The binder covered a mostly helical surface of its target, the cytotoxic translational repressor of a toxin-antitoxin stability system from Rhodospirillales. This surface, edged by a strand, mixed hydrophobic side chains with several positively charged ones. All structures and all gains or losses in binding described here were computed, and none was checked by experiment.

Target sequence: MPTVTYRKTPLKVLRRMQPKTARAIRDKVAEITEAPSGQAHGVVKLAGRPGYRVCVGDWRVIFEMDGEALDVLDINTRGGAYKTRKRKRP

Starting binder sequence: SDEEAIEYYENAILVSNDAKEVVKAIRGLVRIAGRKGLAEILKKMAGAMSANLVKSILERLDDPEDKALFLNTILRYADEEYRKEIIRALSQ

This is the structural model for those sequences.
């Protein structure tokens, strides 16, 4: 079985979310590790940086994967990962 | 510190899919925070573990009090669908 690790920030997010939502994210990560060639439904390579993202409901999971290791770097809502921040102008 | 150790064990319970690792974390948490501390964490986490993982953990817990606390706490705070999934897994 591939090794899955979580960074401290996504661990804190998982601790705060509803258990059913946390289970859905954990199940998706397991699906990704079990997929041939690491390919699973909804996984998208990040632009301009190493790593991938996948969505689970309103949540996005940012991870890196090399062969048999998957490292979850971040878990956030759809507005946090790539939404353009609105800027106020003087 | 005891707070850091507790957080470490809680994180293993929260994210590990390895029943042996979770059992070690349960034992560690009981040692530091007592069964009351374990119950508090399981109450918050009801629903986070798959039913098959719950079954595997129960198979590996050797202390009858830890088994009873683990299962009863998870079932008590589980919604109806999750409770049925657990019972089905244990019936196999």

Below, swaps and numbered positions refer to the binder, while three-letter names refer to the target unless marked otherwise. Initially, the binder's first helix lay against Tyr6, Leu11, Leu14 and Arg15, and the following loop hydrogen-bonded to Arg26. A second loop, around position 48, met Pro19, Arg23 and Arg26, and the sixth helix reached Arg23. Each candidate was compared with the baseline, the best design up to that point.

The first candidate combined N11E, K24Y and A48V. The asparagine had touched Leu11 and hydrogen-bonded to Arg15, the lysine had no stable contact, and the alanine had rested on Pro19 with a backbone hydrogen bond to Arg26. A gain was predicted, and this became the baseline. The glutamate formed a salt bridge with Arg15, the valine kept the alanine's contacts, and position 13 acquired a backbone bond to Arg26. Charge pairing and fuller hydrophobic packing may both have helped.

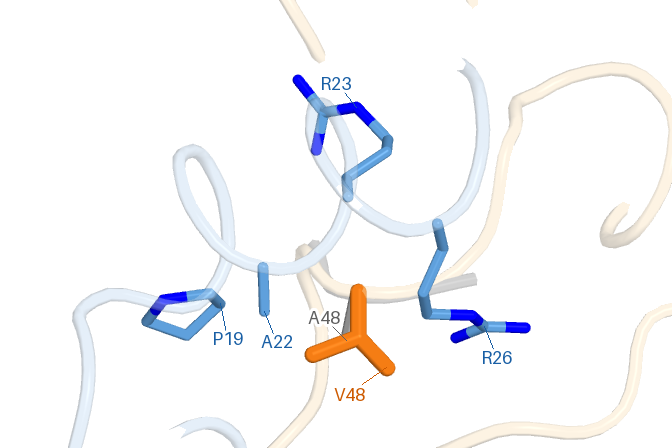
A48V beside target Pro19, Ala22, Arg23 and Arg26, with the old side chain gray, the new one orange and target residues blue. Throughout, dashed lines are the polar contacts of just the one model drawn; the text goes by what most predictions agree on, which may be fewer bonds.

Next came I13L, K44R, I57V and A89V. Position 13 had that bond to Arg26, position 44 grazed Pro19, and the other two had no lasting contact. The result was a predicted gain, and all four swaps were carried forward. The new leucine only brushed Arg26 and the other contacts were unchanged, so the interface offered no explanation.

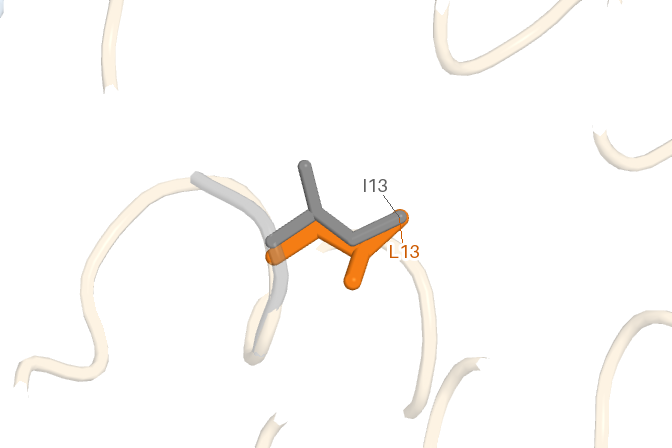
I13L, with no target residue near enough to be drawn.

L13F, A46L and Y82L replaced residues that had skimmed Arg26, skimmed Pro19 and leaned on Arg23, respectively. The candidate showed a predicted loss, although position 13 regained its backbone bond and binder Asp79 paired with Arg23. Leucine at 82 still touched Arg23, but an aromatic ring may have suited arginine's flat, charged end better.

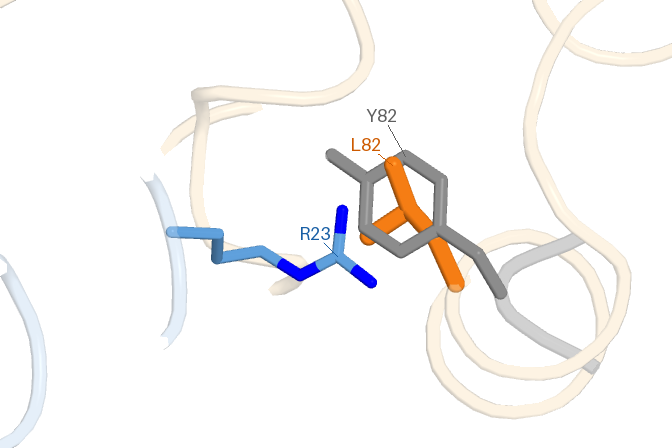
Y82L beside target Arg23.

Another candidate carried L13R, N17D and S50Q. The asparagine had hydrogen-bonded to Arg26, the leucine lay just within its reach, and the serine grazed Arg23 and Asp27. A large loss was predicted, and no reliable bound arrangement emerged. An added arginine near Arg26 could have been repelled, or glutamine could have crowded the loop.

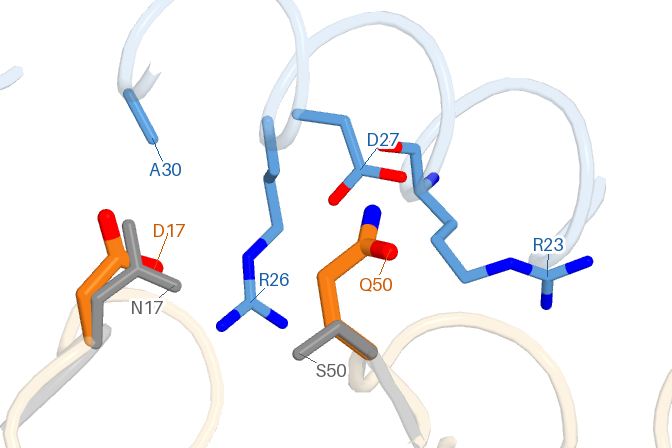
N17D and S50Q overlaid on the baseline pose, with target Arg23, Arg26, Asp27 and Ala30.

L13M, A46G and G47R altered faint contacts with Arg26 and Pro19, along with a glycine whose backbone bonded to Arg23. Together they gave a predicted loss. The new arginine kept that bond and touched Pro19, while position 46 lost contact. Positive charge was probably unwelcome on this basic surface, and moving the glycine may have disturbed the loop.

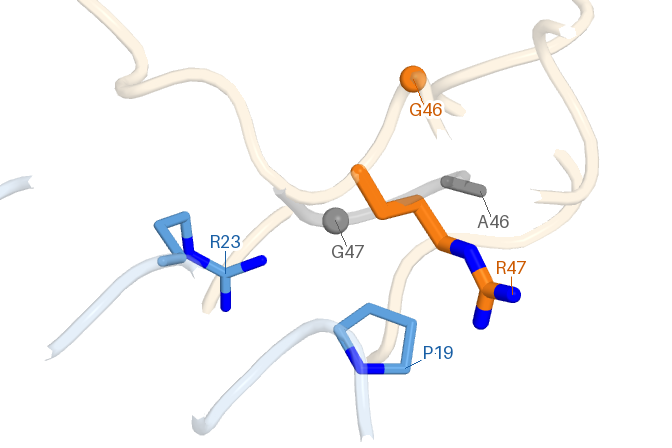
G47R and A46G near target Pro19 and Arg23.

V15R, S50L and E81N removed a valine seated on Tyr6, the serine near Arg23 and Asp27, and a glutamate now paired with Lys20. The predicted loss was large, and the binder could not be placed with confidence. Putting a long, charged side chain on a hydrophobic patch was a plausible cause, as was giving up the salt bridge.

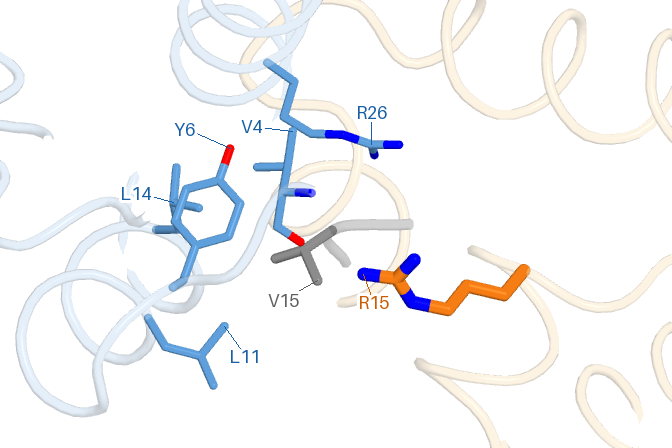
V15R overlaid on the baseline pose, with target Val4, Tyr6, Leu11, Leu14 and Arg26.

E11N and V48A, two reversions, were combined with M45Q. In the baseline, the glutamate touched Leu11 but no longer bridged to Arg15, the valine met Pro19 and Arg26, and the methionine grazed Pro19. This brought a large predicted loss. The asparagine hydrogen-bonded to Arg15 again, but the alanine retained only its backbone bond to Arg26. Weaker packing at 48 fitted the earlier gain, although the polar glutamine could also have unsettled the binder's third helix.

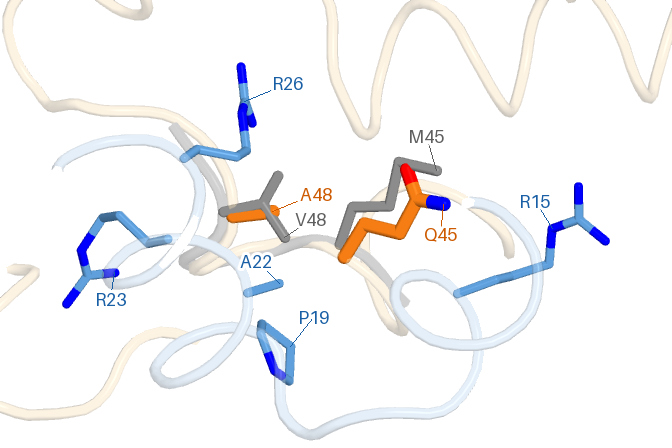
V48A and M45Q with target Arg15, Pro19, Ala22, Arg23 and Arg26.

The following candidate joined E11D, L13M and V48I, at positions that had touched Leu11, brushed Arg26, and met Pro19 and Arg26, respectively. Binding was predicted to suffer a large loss. Yet the aspartate paired with Arg15 and the isoleucine additionally reached Ala22, so the contacts did not account for it. Position 48 may have had a narrow size preference, centred on valine.

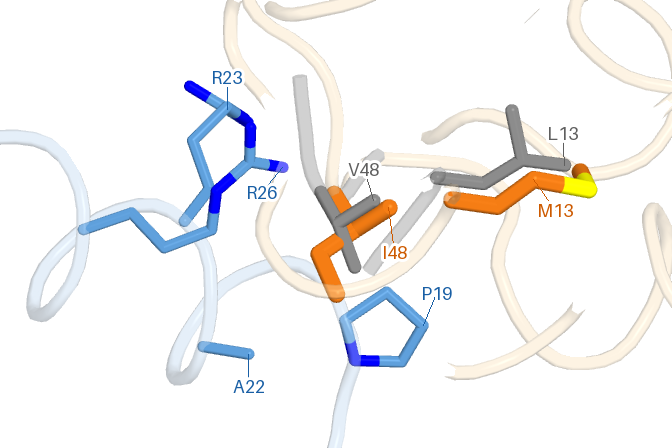
V48I and L13M near target Pro19, Ala22, Arg23 and Arg26.

L14W, M49W, L53W and D79Y each introduced an aromatic ring. The binder's Leu14 had nestled against target Leu11, Leu14 and Arg15, with a backbone bond to Arg26. Position 49 had grazed Arg23 and Arg26, position 53 Arg26, and position 79 Lys20. A predicted loss followed. The tyrosine engaged Lys20 and Arg23, but position 14 left Leu11, position 17 traded Arg26 for Pro2 and Val4, and position 81 lost its salt bridge. The added bulk had probably shifted the binder.

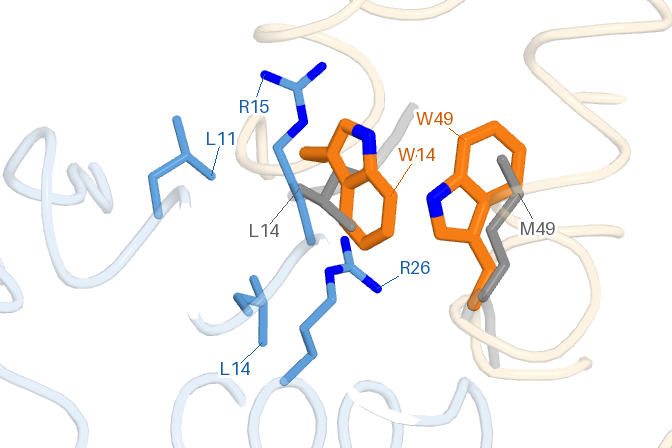
L14W and M49W with target Leu11, Leu14, Arg15 and Arg26.

E7P, L14A, A46F and Y82H changed a glutamate without stable contacts, the same leucine, the alanine near Pro19 and the tyrosine on Arg23. The calculation returned a large predicted loss and no dependable pose. Alanine presumably left the leucine's space unfilled, and proline may have distorted the first helix.

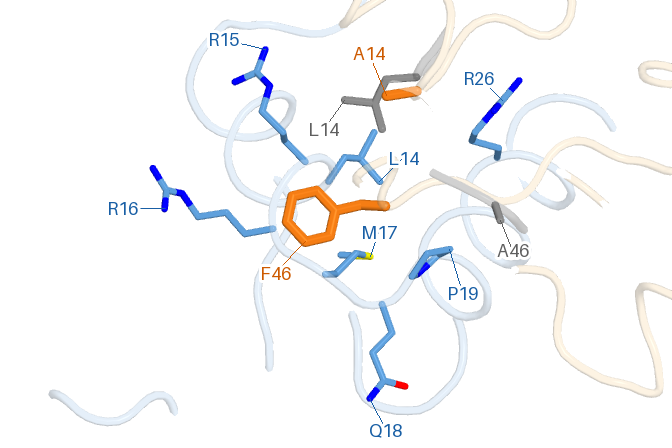
L14A and A46F overlaid on the baseline pose, with target Leu14, Arg15, Pro19 and Arg26 among the residues drawn.

E7F, V15I and D79N replaced that glutamate, the valine on Tyr6 and the aspartate at the edge of Lys20. This candidate incurred a large predicted loss, with its placement unresolved. Even isoleucine may have fitted poorly at 15, though removing negative charge opposite a basic target was an equally reasonable explanation.

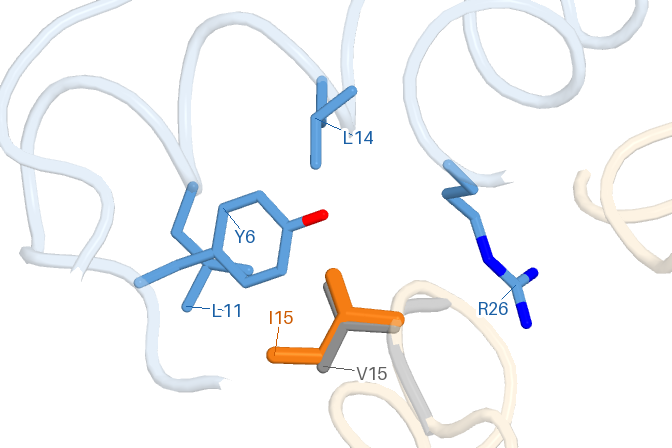
V15I overlaid on the baseline pose, with target Tyr6, Leu11, Leu14 and Arg26.

E11D, L14V, G47A and Y82D altered the first helix's contacts with Leu11, Leu14 and Arg15, and the glycine and tyrosine contacts with Arg23. The prediction was a loss. New salt bridges linked position 11 to Arg15 and position 82 to Lys20 and Arg23. However, the shorter valine at 14 no longer reached Leu11 or Arg15, and position 16 lost its backbone bond to Arg26. Charge pairs apparently could not make up for the altered fit.

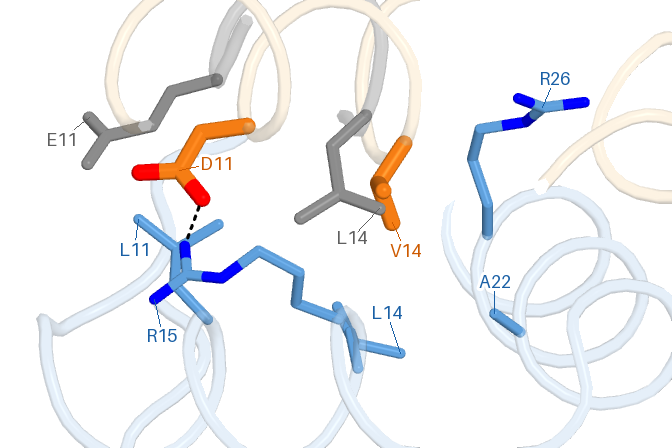
L14V and E11D with target Leu11, Leu14, Arg15, Ala22 and Arg26.

E10D, A33I and I86L involved residues with no persistent target contact in the baseline, although the glutamate had paired with Arg15 in the starting design. A gain was predicted, making this the new baseline. The aspartate restored that salt bridge, and the valine at 48 shifted from Pro19 to Ala22. The shorter acid may have met Arg15 more steadily, while the other swaps could have acted through the binder's fold.

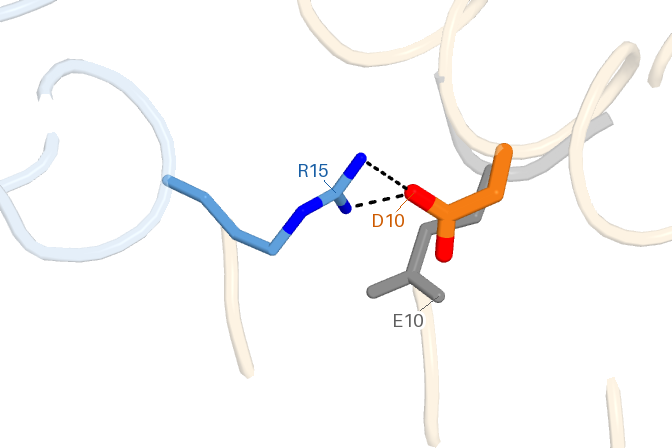
E10D beside target Arg15.

L14A, A46M and E81K replaced the leucine now against Leu11 and Arg15, the alanine near Pro19 and the glutamate paired with Lys20. The predicted loss was large, and no credible complex was obtained. Truncating the leucine again coincided with an unresolved pose, but placing lysine opposite Lys20 probably added repulsion too.

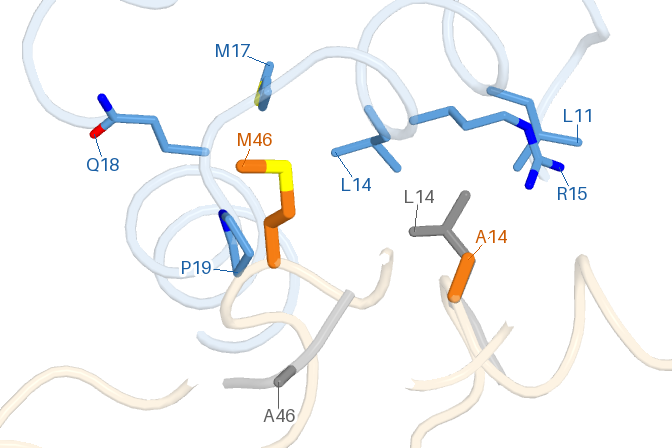
L14A and A46M overlaid on the baseline pose, with target Leu11, Leu14, Arg15, Met17, Gln18 and Pro19.

D10G, S16A and R44A removed the aspartate paired with Arg15, a serine whose backbone bonded to Arg26, and an arginine that now sat close to the like-charged Arg15. On balance, a loss was predicted. Position 16 kept its backbone bond, position 44 grazed Pro19, and position 10 lost contact. The missing salt bridge, together with glycine's tendency to loosen helices, may have outweighed any relief of repulsion.

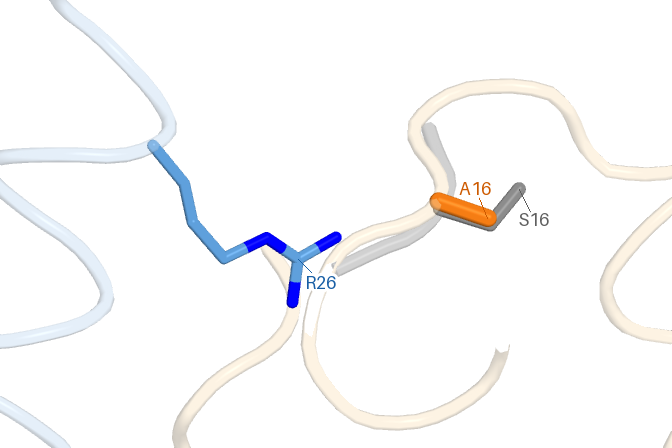
S16A beside target Arg26.

E11L, V15T, S50I and L53V changed the residues on Leu11 and Tyr6, the serine near Arg23 and Asp27, and a leucine skimming Arg26. They produced a large predicted loss and an uncertain placement. Threonine resembles valine in shape but brings a hydroxyl to a hydrophobic contact. Like the earlier candidates with this outcome that altered position 50, this one also enlarged the serine, so no single cause stood out.

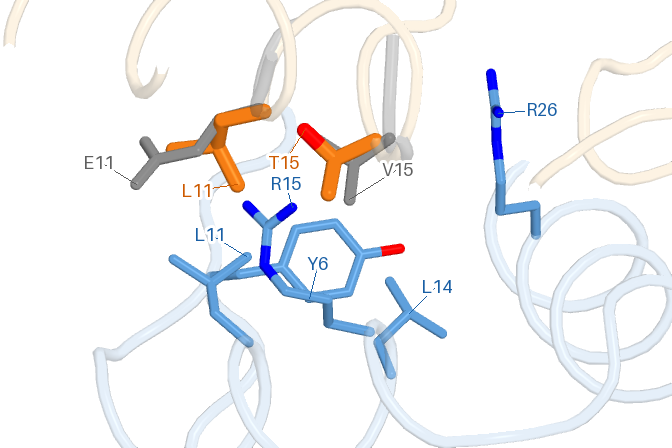
V15T and E11L overlaid on the baseline pose, with target Tyr6, Leu11, Leu14, Arg15 and Arg26.

The best design therefore carried E10D, N11E, I13L, K24Y, A33I, K44R, A48V, I57V, I86L and A89V. It showed a large predicted gain over the start, with a confidently modelled interface.

Final binder sequence: SDEEAIEYYDEALLVSNDAKEVVYAIRGLVRIIGRKGLAEILKRMAGVMSANLVKSVLERLDDPEDKALFLNTILRYADEEYRKELIRVLSQ

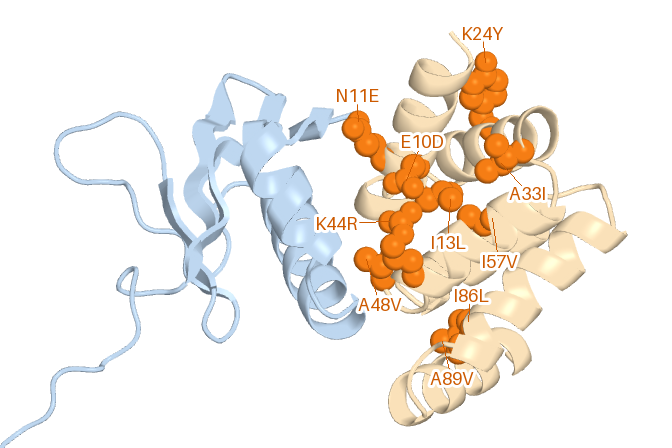
The final complex, with the target pale blue, the binder pale orange and side chains differing from the start as orange spheres.

Because swaps always came in groups, each positional preference remained an inference. The predictions favored closely fitted hydrophobic side chains: leucine at 14 against Leu11 and Arg15, valine at 15 against Tyr6, and valine at 48 near Pro19 and Ala22. Around these, they favored aspartate at 10 for Arg15, glutamate at 11 beside Leu11, glutamate at 81 for Lys20 and tyrosine at 82 on Arg23. Arg26 was held by the asparagine at 17 and the backbone at 14, 16 and 48, while the backbone of the glycine at 47 held Arg23. The predictions disfavored changing the size or polarity of the hydrophobic anchors, enlarging positions 46, 47 or 50, adding positive charge toward this basic surface, and pursuing extra salt bridges at the expense of packing.